Scientist: How does a small helical protein grip a surface where acidic and basic side chains lie among nonpolar patches and loops? Covering a charge costs it its water, so the binder has to offer something in return. Here that surface belongs to shikimate kinase from Lactobacillales.

The target sequence is: MPIILTGFMGVGKTTVGRTLAEDLAVPFVDMDTYIEEQEGKSISDIFAEGGESLFRQIELGVLKKLLQNPELENAVISTGGGVVETAECRQLLKDQDQVFYMQDVFETSWRRISRHNPAKAQRPLVKVNTRKDMLAKYNRRIPLYLESATHTLDVQQSNAYQTAKTIQRYL

The starting minibinder, 73 residues long, is: NLEKLYYRLISYYERRYRRARREGGDEEEIEEAAAMVYLLLDLLYALNPDAWAFLEYLEDFFEDEEEARRRRQ

In silico complex, binder last:
Amino acid sequence: MPIILTGFMGVGKTTVGRTLAEDLAVPFVDMDTYIEEQEGKSISDIFAEGGESLFRQIELGVLKKLLQNPELENAVISTGGGVVETAECRQLLKDQDQVFYMQDVFETSWRRISRHNPAKAQRPLVKVNTRKDMLAKYNRRIPLYLESATHTLDVQQSNAYQTAKTIQRYL
Amino acid sequence: NLEKLYYRLISYYERRYRRARREGGDEEEIEEAAAMVYLLLDLLYALNPDAWAFLEYLEDFFEDEEEARRRRQ
Repeated sequence: MPIILTGFMGVGKTTVGRTLAEDLAVPFVDMDTYIEEQEGKSISDIFAEGGESLFRQIELGVLKKLLQNPELENAVISTGGGVVETAECRQLLKDQDQVFYMQDVFETSWRRISRHNPAKAQRPLVKVNTRKDMLAKYNRRIPLYLESATHTLDVQQSNAYQTAKTIQRYL
Repeated sequence: NLEKLYYRLISYYERRYRRARREGGDEEEIEEAAAMVYLLLDLLYALNPDAWAFLEYLEDFFEDEEEARRRRQ
């Protein structure tokens, strides 16, 4: 069964996943990259064609394909932060033995998206509303991540190598 | 419509960003492409606050930008 990483955006799923796959000498799959490869277009273009609804539909189909691929039986798979929004995706994850929820504080994710050029992006009213909406989604998703996970890892004080080592102890 | 245009412009500048990072474009080109992605995200969110769900796709972009910023320091 593959090793699956979940968690809110910005917690380092791809970096940890790549590190872990290297340590274990197994394939690594980033779901968002795989979606773009399978679709022959960027995720931005998918959103332009049919919004979040279309993306979630494609994401579900890709998750099914990845979990059924015998070449990826031992792979490490990093998922998008919103994979748990789809009920059928949550059920697929519950059927797996090795799903690791990488839990960090909201501020880690917010820092990453709010950090770009402050001189050009100083519209405090817009940024305040974006933060509120993102925090609400973060809080709403916690039970969805917990429901879908075999293990929950607090990664707040850990780098990618430490997190990869911690995951290996559960294998 | 304007939301669809913003998504396509983000796709364009993200592709320029990735190409410049991969193929050794100069630092000014990388910074300009990144600035355009951030600007377009602000515009998209102002137009549709629920579009923030799209930010989840951009995790690799945000990570690459954090790495690029560290190298400039």

Colleague: All the structures and binding changes here come from computation, with nothing measured at the bench. The binder starts with its first helix against target Phe47 and Ala48, its second touching Thr130 and Asp133, and its third running past Met9 and several arginines. Each step mutates the best design so far, the incumbent, and is compared with it.

Scientist: What does p.Ser11Arg do in the binder's first helix?

Colleague: Predicted affinity is essentially unchanged. The serine hydrogen-bonds to target Ser42, whereas arginine lies against Ser42 and Ser44 and forms a salt bridge with Asp45. Trading one polar contact for another may be an even exchange, and the starting design stays.

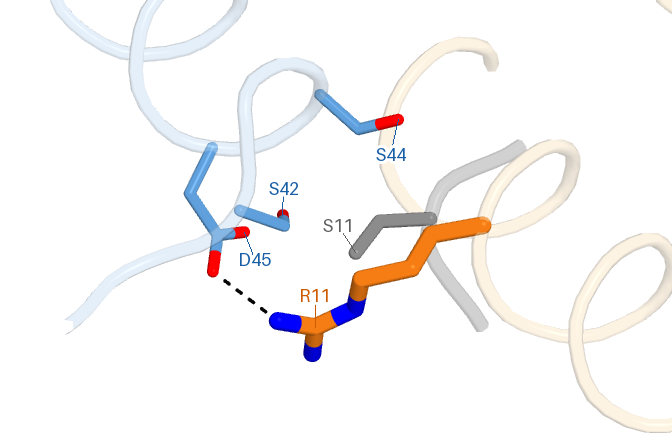
Binder p.Ser11Arg beside target Ser42, Ser44 and Asp45, with the old side chain gray, the new one orange and target residues blue. These views use one predicted model apiece and draw its polar contacts as dashes; the text counts only contacts that most of the models share.

Scientist: And p.Glu66Asp with p.Arg69Lys, in the third helix?

Colleague: Predicted binding holds level, so neither is kept. Binder residue 66 swaps salt bridges with target Arg111 and Arg112 for one with Arg115. Residue 69, formerly a positive charge close to Arg115, now hydrogen-bonds to its backbone. Gains and losses may cancel.

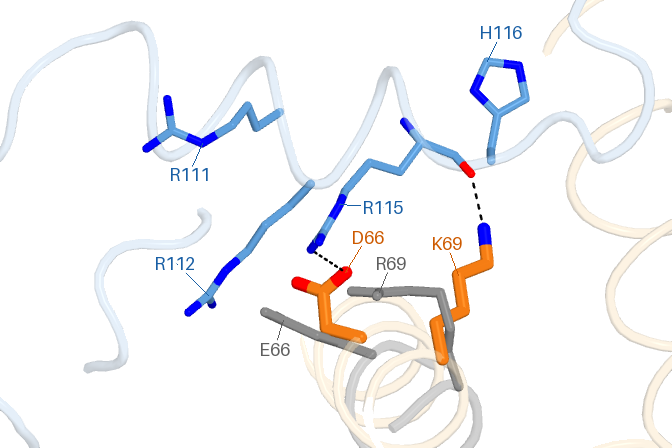
Binder p.Glu66Asp and p.Arg69Lys with target Arg111, Arg112 and Arg115.

Scientist: What about p.Tyr45Trp in the second helix?

Colleague: The complex is predicted to be about as stable as before. Tryptophan keeps the contact with target Thr130 and adds Val126, but gives up tyrosine's hydrogen bond to Asp133. The incumbent keeps its tyrosine.

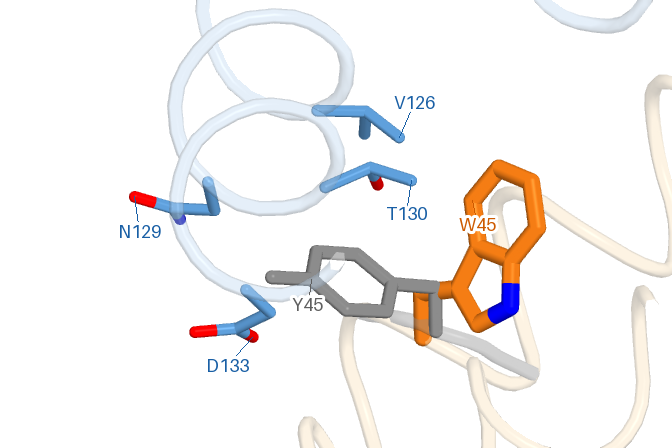
Binder p.Tyr45Trp near target Val126, Thr130 and Asp133.

Scientist: How does p.Asp64Arg fare in the third helix?

Colleague: It is predicted to boost binding greatly, and becomes the incumbent. The aspartate has no lasting contact, while arginine forms salt bridges with target Asp30 and Asp32 and hydrogen-bonds to Thr33. Replacing an acid with a base plausibly suits this acidic patch. The binder also shifts, gaining contacts with target Ser44, Asp45 and Arg123 and losing others with Arg56 and Gly10, so the effect may extend beyond one side chain.

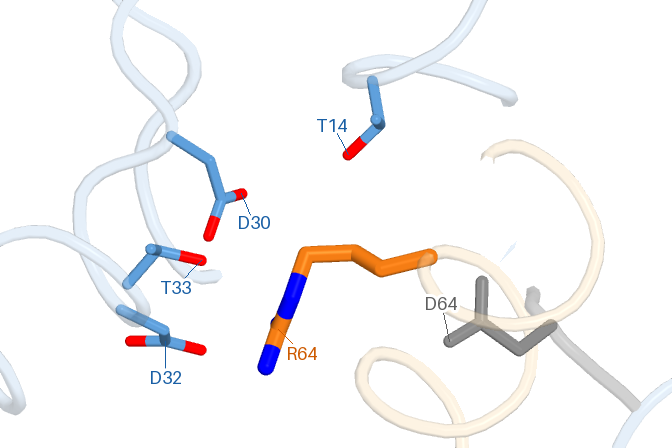
Binder p.Asp64Arg with target Asp30, Asp32 and Thr33, the old binder overlaid on the new pose.

Scientist: What comes of p.Phe54Lys with p.Glu59Ile, both in that helix?

Colleague: Predicted affinity is lower, and the pair is dropped. Binder Phe54 rests on target Ser44 and Phe47, but lysine retains only Phe47. Isoleucine touches target Met9 and Ile113, just as the glutamate does. Losing an aromatic partner for Phe47 could be the cost, though the two effects cannot be separated.

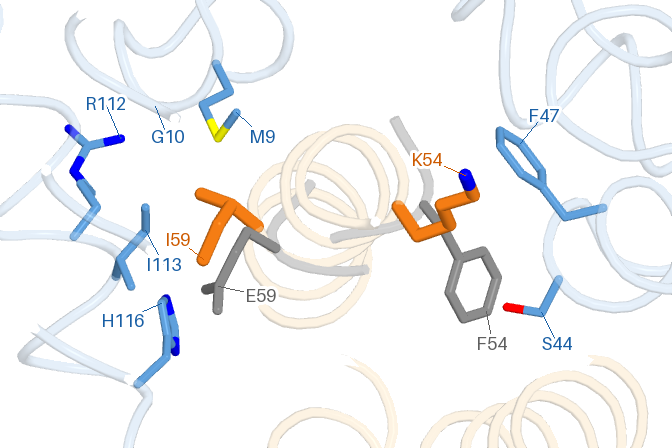
Binder p.Phe54Lys and p.Glu59Ile with target Met9, Ser44, Phe47 and Ile113.

Scientist: And p.Glu63Ala, a turn farther along?

Colleague: It is predicted to leave binding much the same. The glutamate forms a salt bridge with target Arg112, which alanine only grazes. That ion pair appears dispensable, perhaps because water serves both charges nearly as well. The incumbent stands.

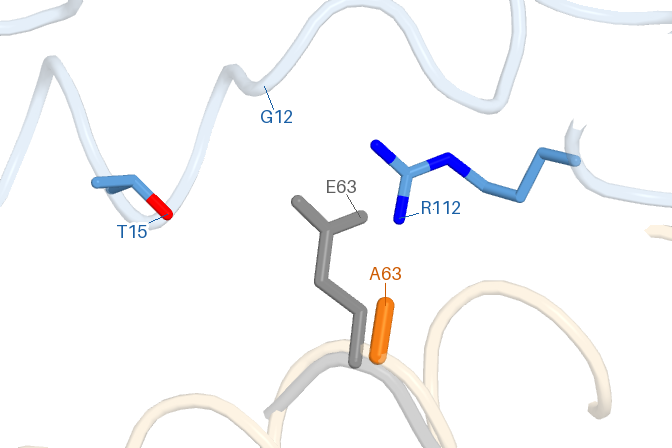
Binder p.Glu63Ala beside target Arg112.

Scientist: What happens with p.Arg8Met in the first helix, plus p.Arg64Gln?

Colleague: Predicted affinity hardly moves, so both arginines stay. Methionine loses most of the contact with target Ala48. Glutamine gives up the salt bridges but hydrogen-bonds to target Asp30 and touches Thr14. This suggests that a neutral hydrogen-bond donor can serve at binder position 64, and that removing the aspartate may account for part of the earlier gain.

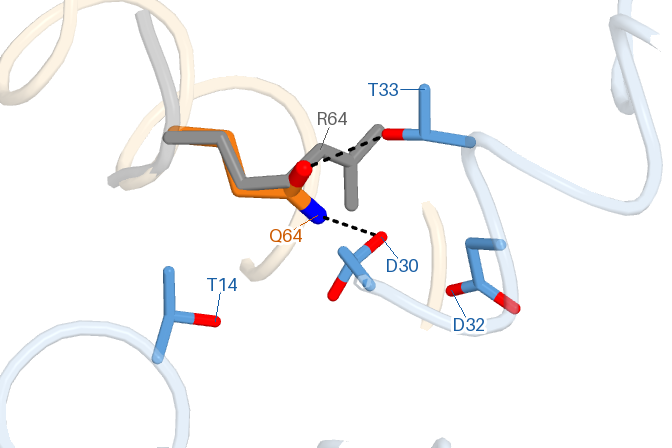
Binder p.Arg64Gln among target Thr14, Asp30, Asp32 and Thr33.

Scientist: How about p.Glu31Gly in the second helix?

Colleague: The predicted stability of the complex is about the same. A salt bridge with target Lys120 disappears, and glycine makes no regular contact in its place. This charge pair also seems to contribute little, but the mutation offers no advantage and is left behind.

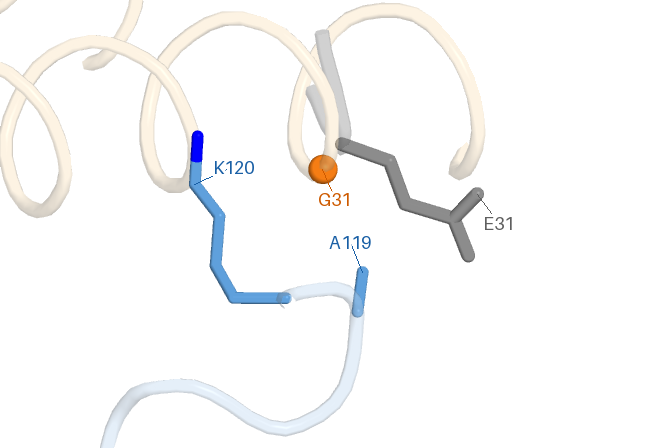
Binder p.Glu31Gly near target Ala119 and Lys120.

Scientist: What does p.Ala53Leu do in the third helix?

Colleague: It is predicted to be neutral for binding. Alanine touches target Phe47 and Glu52, while the larger leucine touches only Glu52. Extra bulk does not guarantee extra packing, and alanine remains.

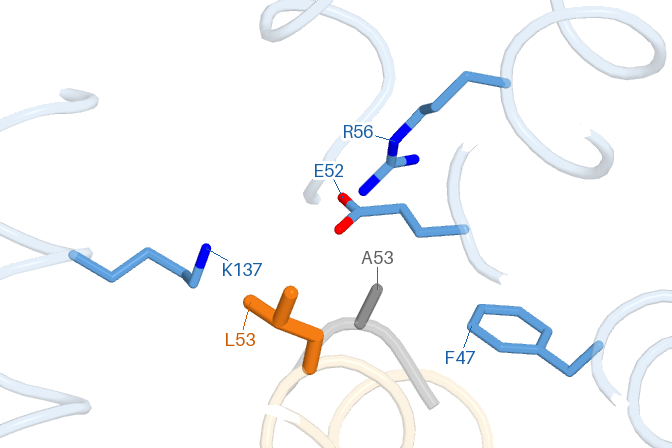
Binder p.Ala53Leu beside target Phe47 and Glu52.

Scientist: And p.Glu14Arg in the first helix, with p.Asp50Glu in a binder loop?

Colleague: Predicted affinity is similar, and neither is adopted. Arginine loses the hydrogen bond to target Ser44 and only brushes it and Ser42. Either acid at binder position 50 scarcely reaches target Glu52. Several other polar contacts fall away too, suggesting that this edge of the interface is forgiving.

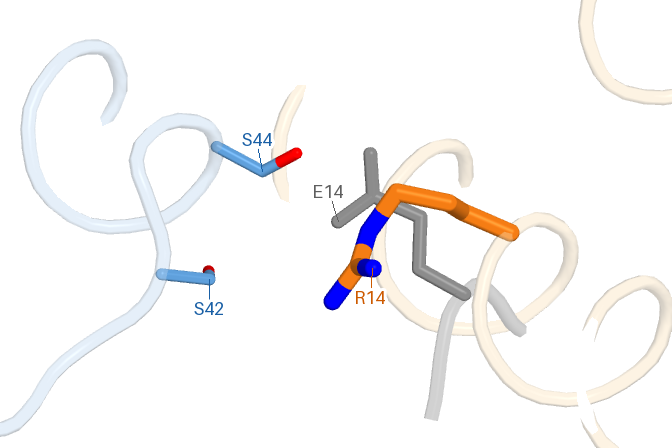
Binder p.Glu14Arg near target Ser42 and Ser44.

Scientist: What about p.Tyr7Asn in the first helix, with p.Trp52Tyr in the third?

Colleague: Together they are predicted to destabilize the complex, so the incumbent stays. Asparagine keeps target Ala48 but loses Phe47. At binder position 52, tyrosine keeps target Met134 and Lys137 but loses Met9. Both side chains shrink and shed a nonpolar partner, so either could be responsible.

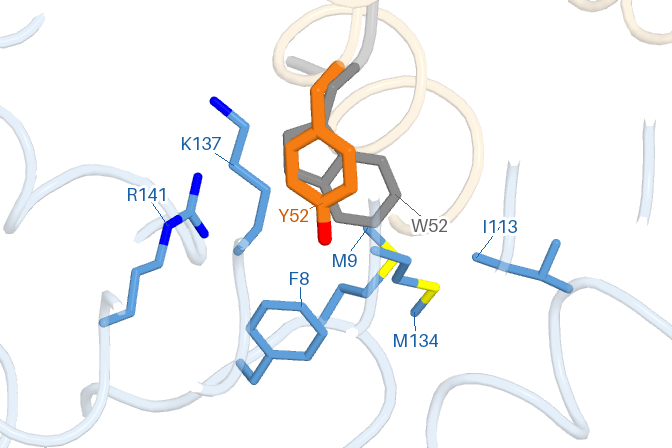
Binder p.Trp52Tyr with target Met9, Met134 and Lys137.

Scientist: How do p.Glu56Asp and p.Arg64Glu fare in the third helix?

Colleague: They are predicted to diminish binding and are discarded. The shorter Asp56 retains the salt bridge with target Arg141 but no longer reaches Met9. Glu64 loses all of arginine's contacts, and the binder shifts. Repulsion from target Asp30 and Asp32 would fit the other variants at position 64, although the change at 56 may contribute.

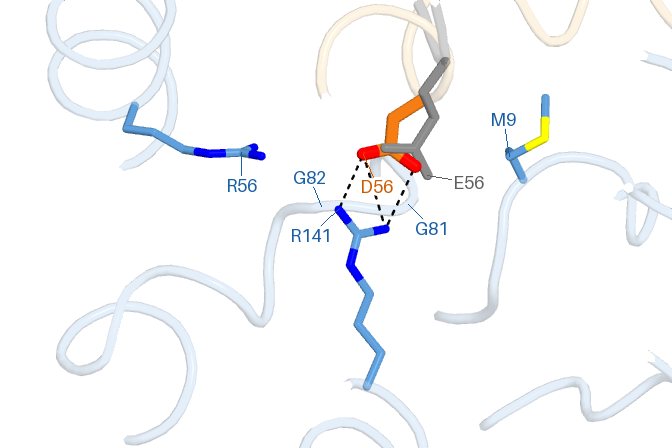
Binder p.Glu56Asp with target Met9, Gly81 and Arg141.

Scientist: What of p.Tyr38Ile with p.Tyr45Arg, both in the second helix?

Colleague: Predicted affinity is higher, making this the new incumbent. Binder residue 38 moves from target Pro118 and Arg123 to Asn117. Arg45 hydrogen-bonds to target Thr130, and the bond to Asp133 is gone. These contacts do not explain the gain, and neither mutation can claim it alone.

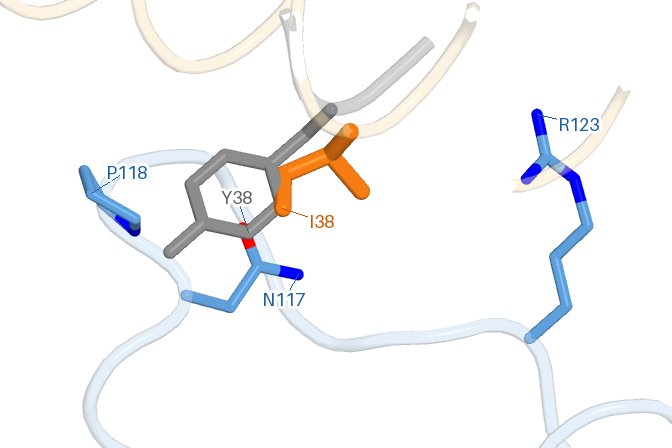
Binder p.Tyr38Ile beside target Asn117, Pro118 and Arg123.

Scientist: What does p.Trp52Pro do?

Colleague: It is predicted to destabilize the complex severely. In the incumbent, the tryptophan spreads across target Met9, Thr130, Asp133, Met134 and Lys137, and proline holds on to none of them. Proline also lacks a backbone hydrogen-bond donor and may disturb the helix. Along with the tyrosine variant, this points to a need for a broad ring, and tryptophan stays.

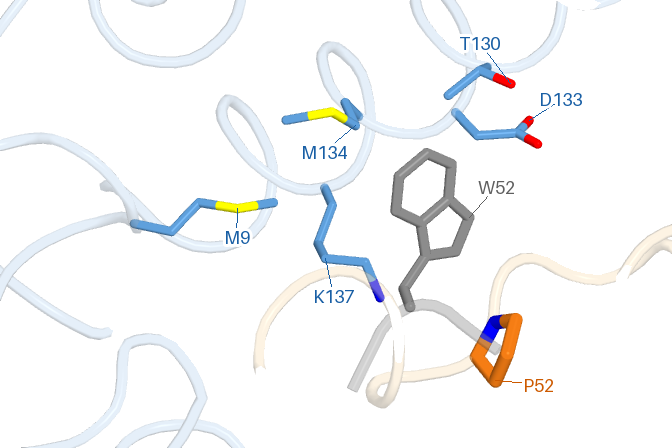
Binder p.Trp52Pro with target Met9, Thr130, Asp133, Met134 and Lys137.

Scientist: And p.Phe62Thr, farther down the third helix?

Colleague: Predicted affinity is much lower, so it is rejected. The phenylalanine lies against target Pro118, while threonine finds no consistent partner. Aromatic rings pack well on proline, and this one may anchor the target's loop. Binder Arg8 and Arg64 also lose salt bridges, so the disturbance seems to spread.

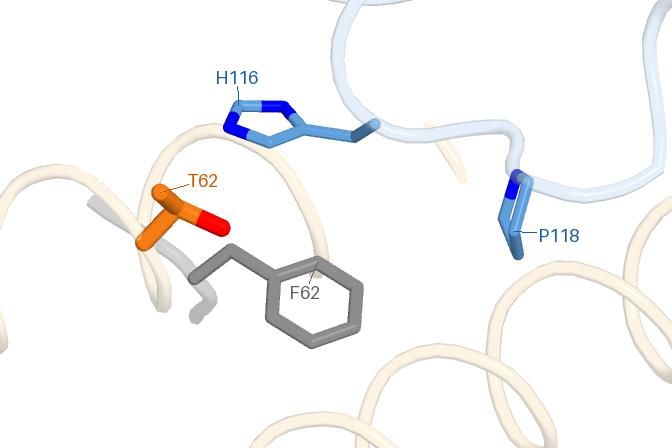
Binder p.Phe62Thr near target His116 and Pro118.

Scientist: What happens with p.Arg45Glu and p.Glu59Leu?

Colleague: The pair is predicted to stabilize the complex and takes over as incumbent. Glu45 trades the hydrogen bond to target Thr130 for a salt bridge with Lys127, which binder Asp42 now engages too. Leu59 keeps target Met9 and Ile113 and adds His116 and Leu125, contacts that isoleucine does not make in its earlier step. Removing a charge from these largely nonpolar surroundings may help, as may the pairing with Lys127, but neither mutation appears alone.

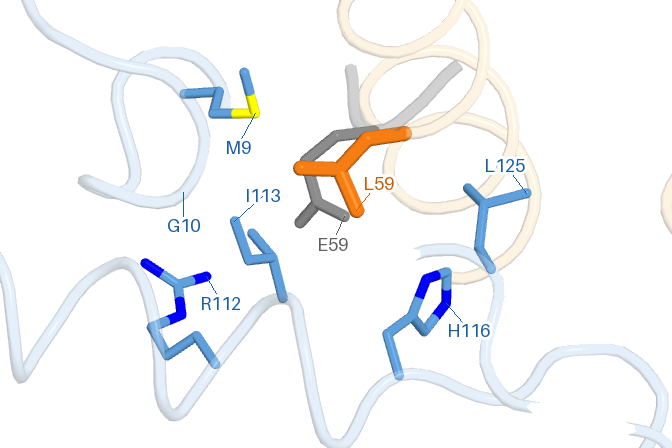
Binder p.Glu59Leu among target Met9, Ile113, His116 and Leu125.

Scientist: How about p.Ile38Phe with p.Glu45Tyr?

Colleague: They are predicted to diminish binding sharply, and neither is kept. Ile38, by now resting on target Pro118 and Arg123, gives way to a ring against His116 and Asn117. Tyr45 returns to target Thr130 and Asp133. Both salt bridges to target Lys127 vanish, as does binder Leu59's contact with Leu125. The fit along this loop probably suffers, though either mutation could be the cause.

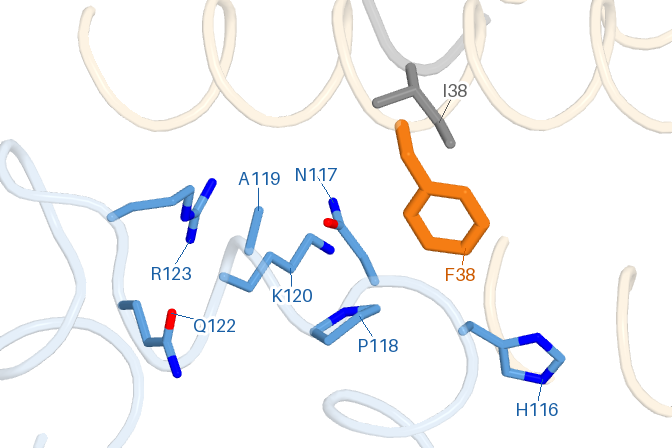
Binder p.Ile38Phe with target His116, Asn117, Pro118 and Arg123.

Scientist: Which design is best overall?

Colleague: The one carrying p.Tyr38Ile, p.Tyr45Glu, p.Glu59Leu and p.Asp64Arg relative to the start. Its predicted affinity is far higher, and its interface is modelled with confidence.

Its sequence is: NLEKLYYRLISYYERRYRRARREGGDEEEIEEAAAMVILLLDLLEALNPDAWAFLEYLLDFFEREEEARRRRQ

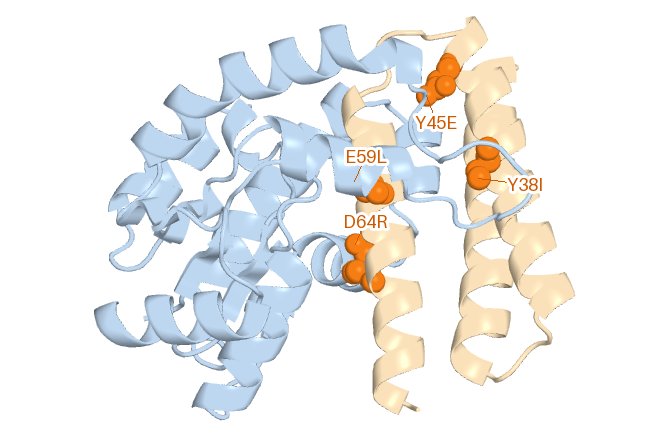
The final complex, with the target pale blue, the binder pale orange and side chains that differ from the start as orange spheres.

Scientist: So what does this target want from a binder?

Colleague: The predictions most clearly favor large aromatics at two binder positions: Trp52 against target Met134 and Lys137, and Phe62 against Pro118. At position 64 they favor a hydrogen-bond donor facing target Asp30 and Asp32, with arginine retained and glutamine apparently tolerated.

With less certainty, because the evidence comes from paired mutations, they favor binder Leu59 near target Met9 and Leu125, Ile38 against the loop around Pro118, and Glu45 facing Lys127. The same caution applies to keeping binder Tyr7 and Phe54 on target Phe47, and Glu56 reaching both Met9 and Arg141.

Salt bridges from binder positions 11, 31 and 63 make little predicted difference. The things to avoid are an acid at position 64, proline at 52, a small polar residue at 62, and the combination of aromatic rings at 38 and 45.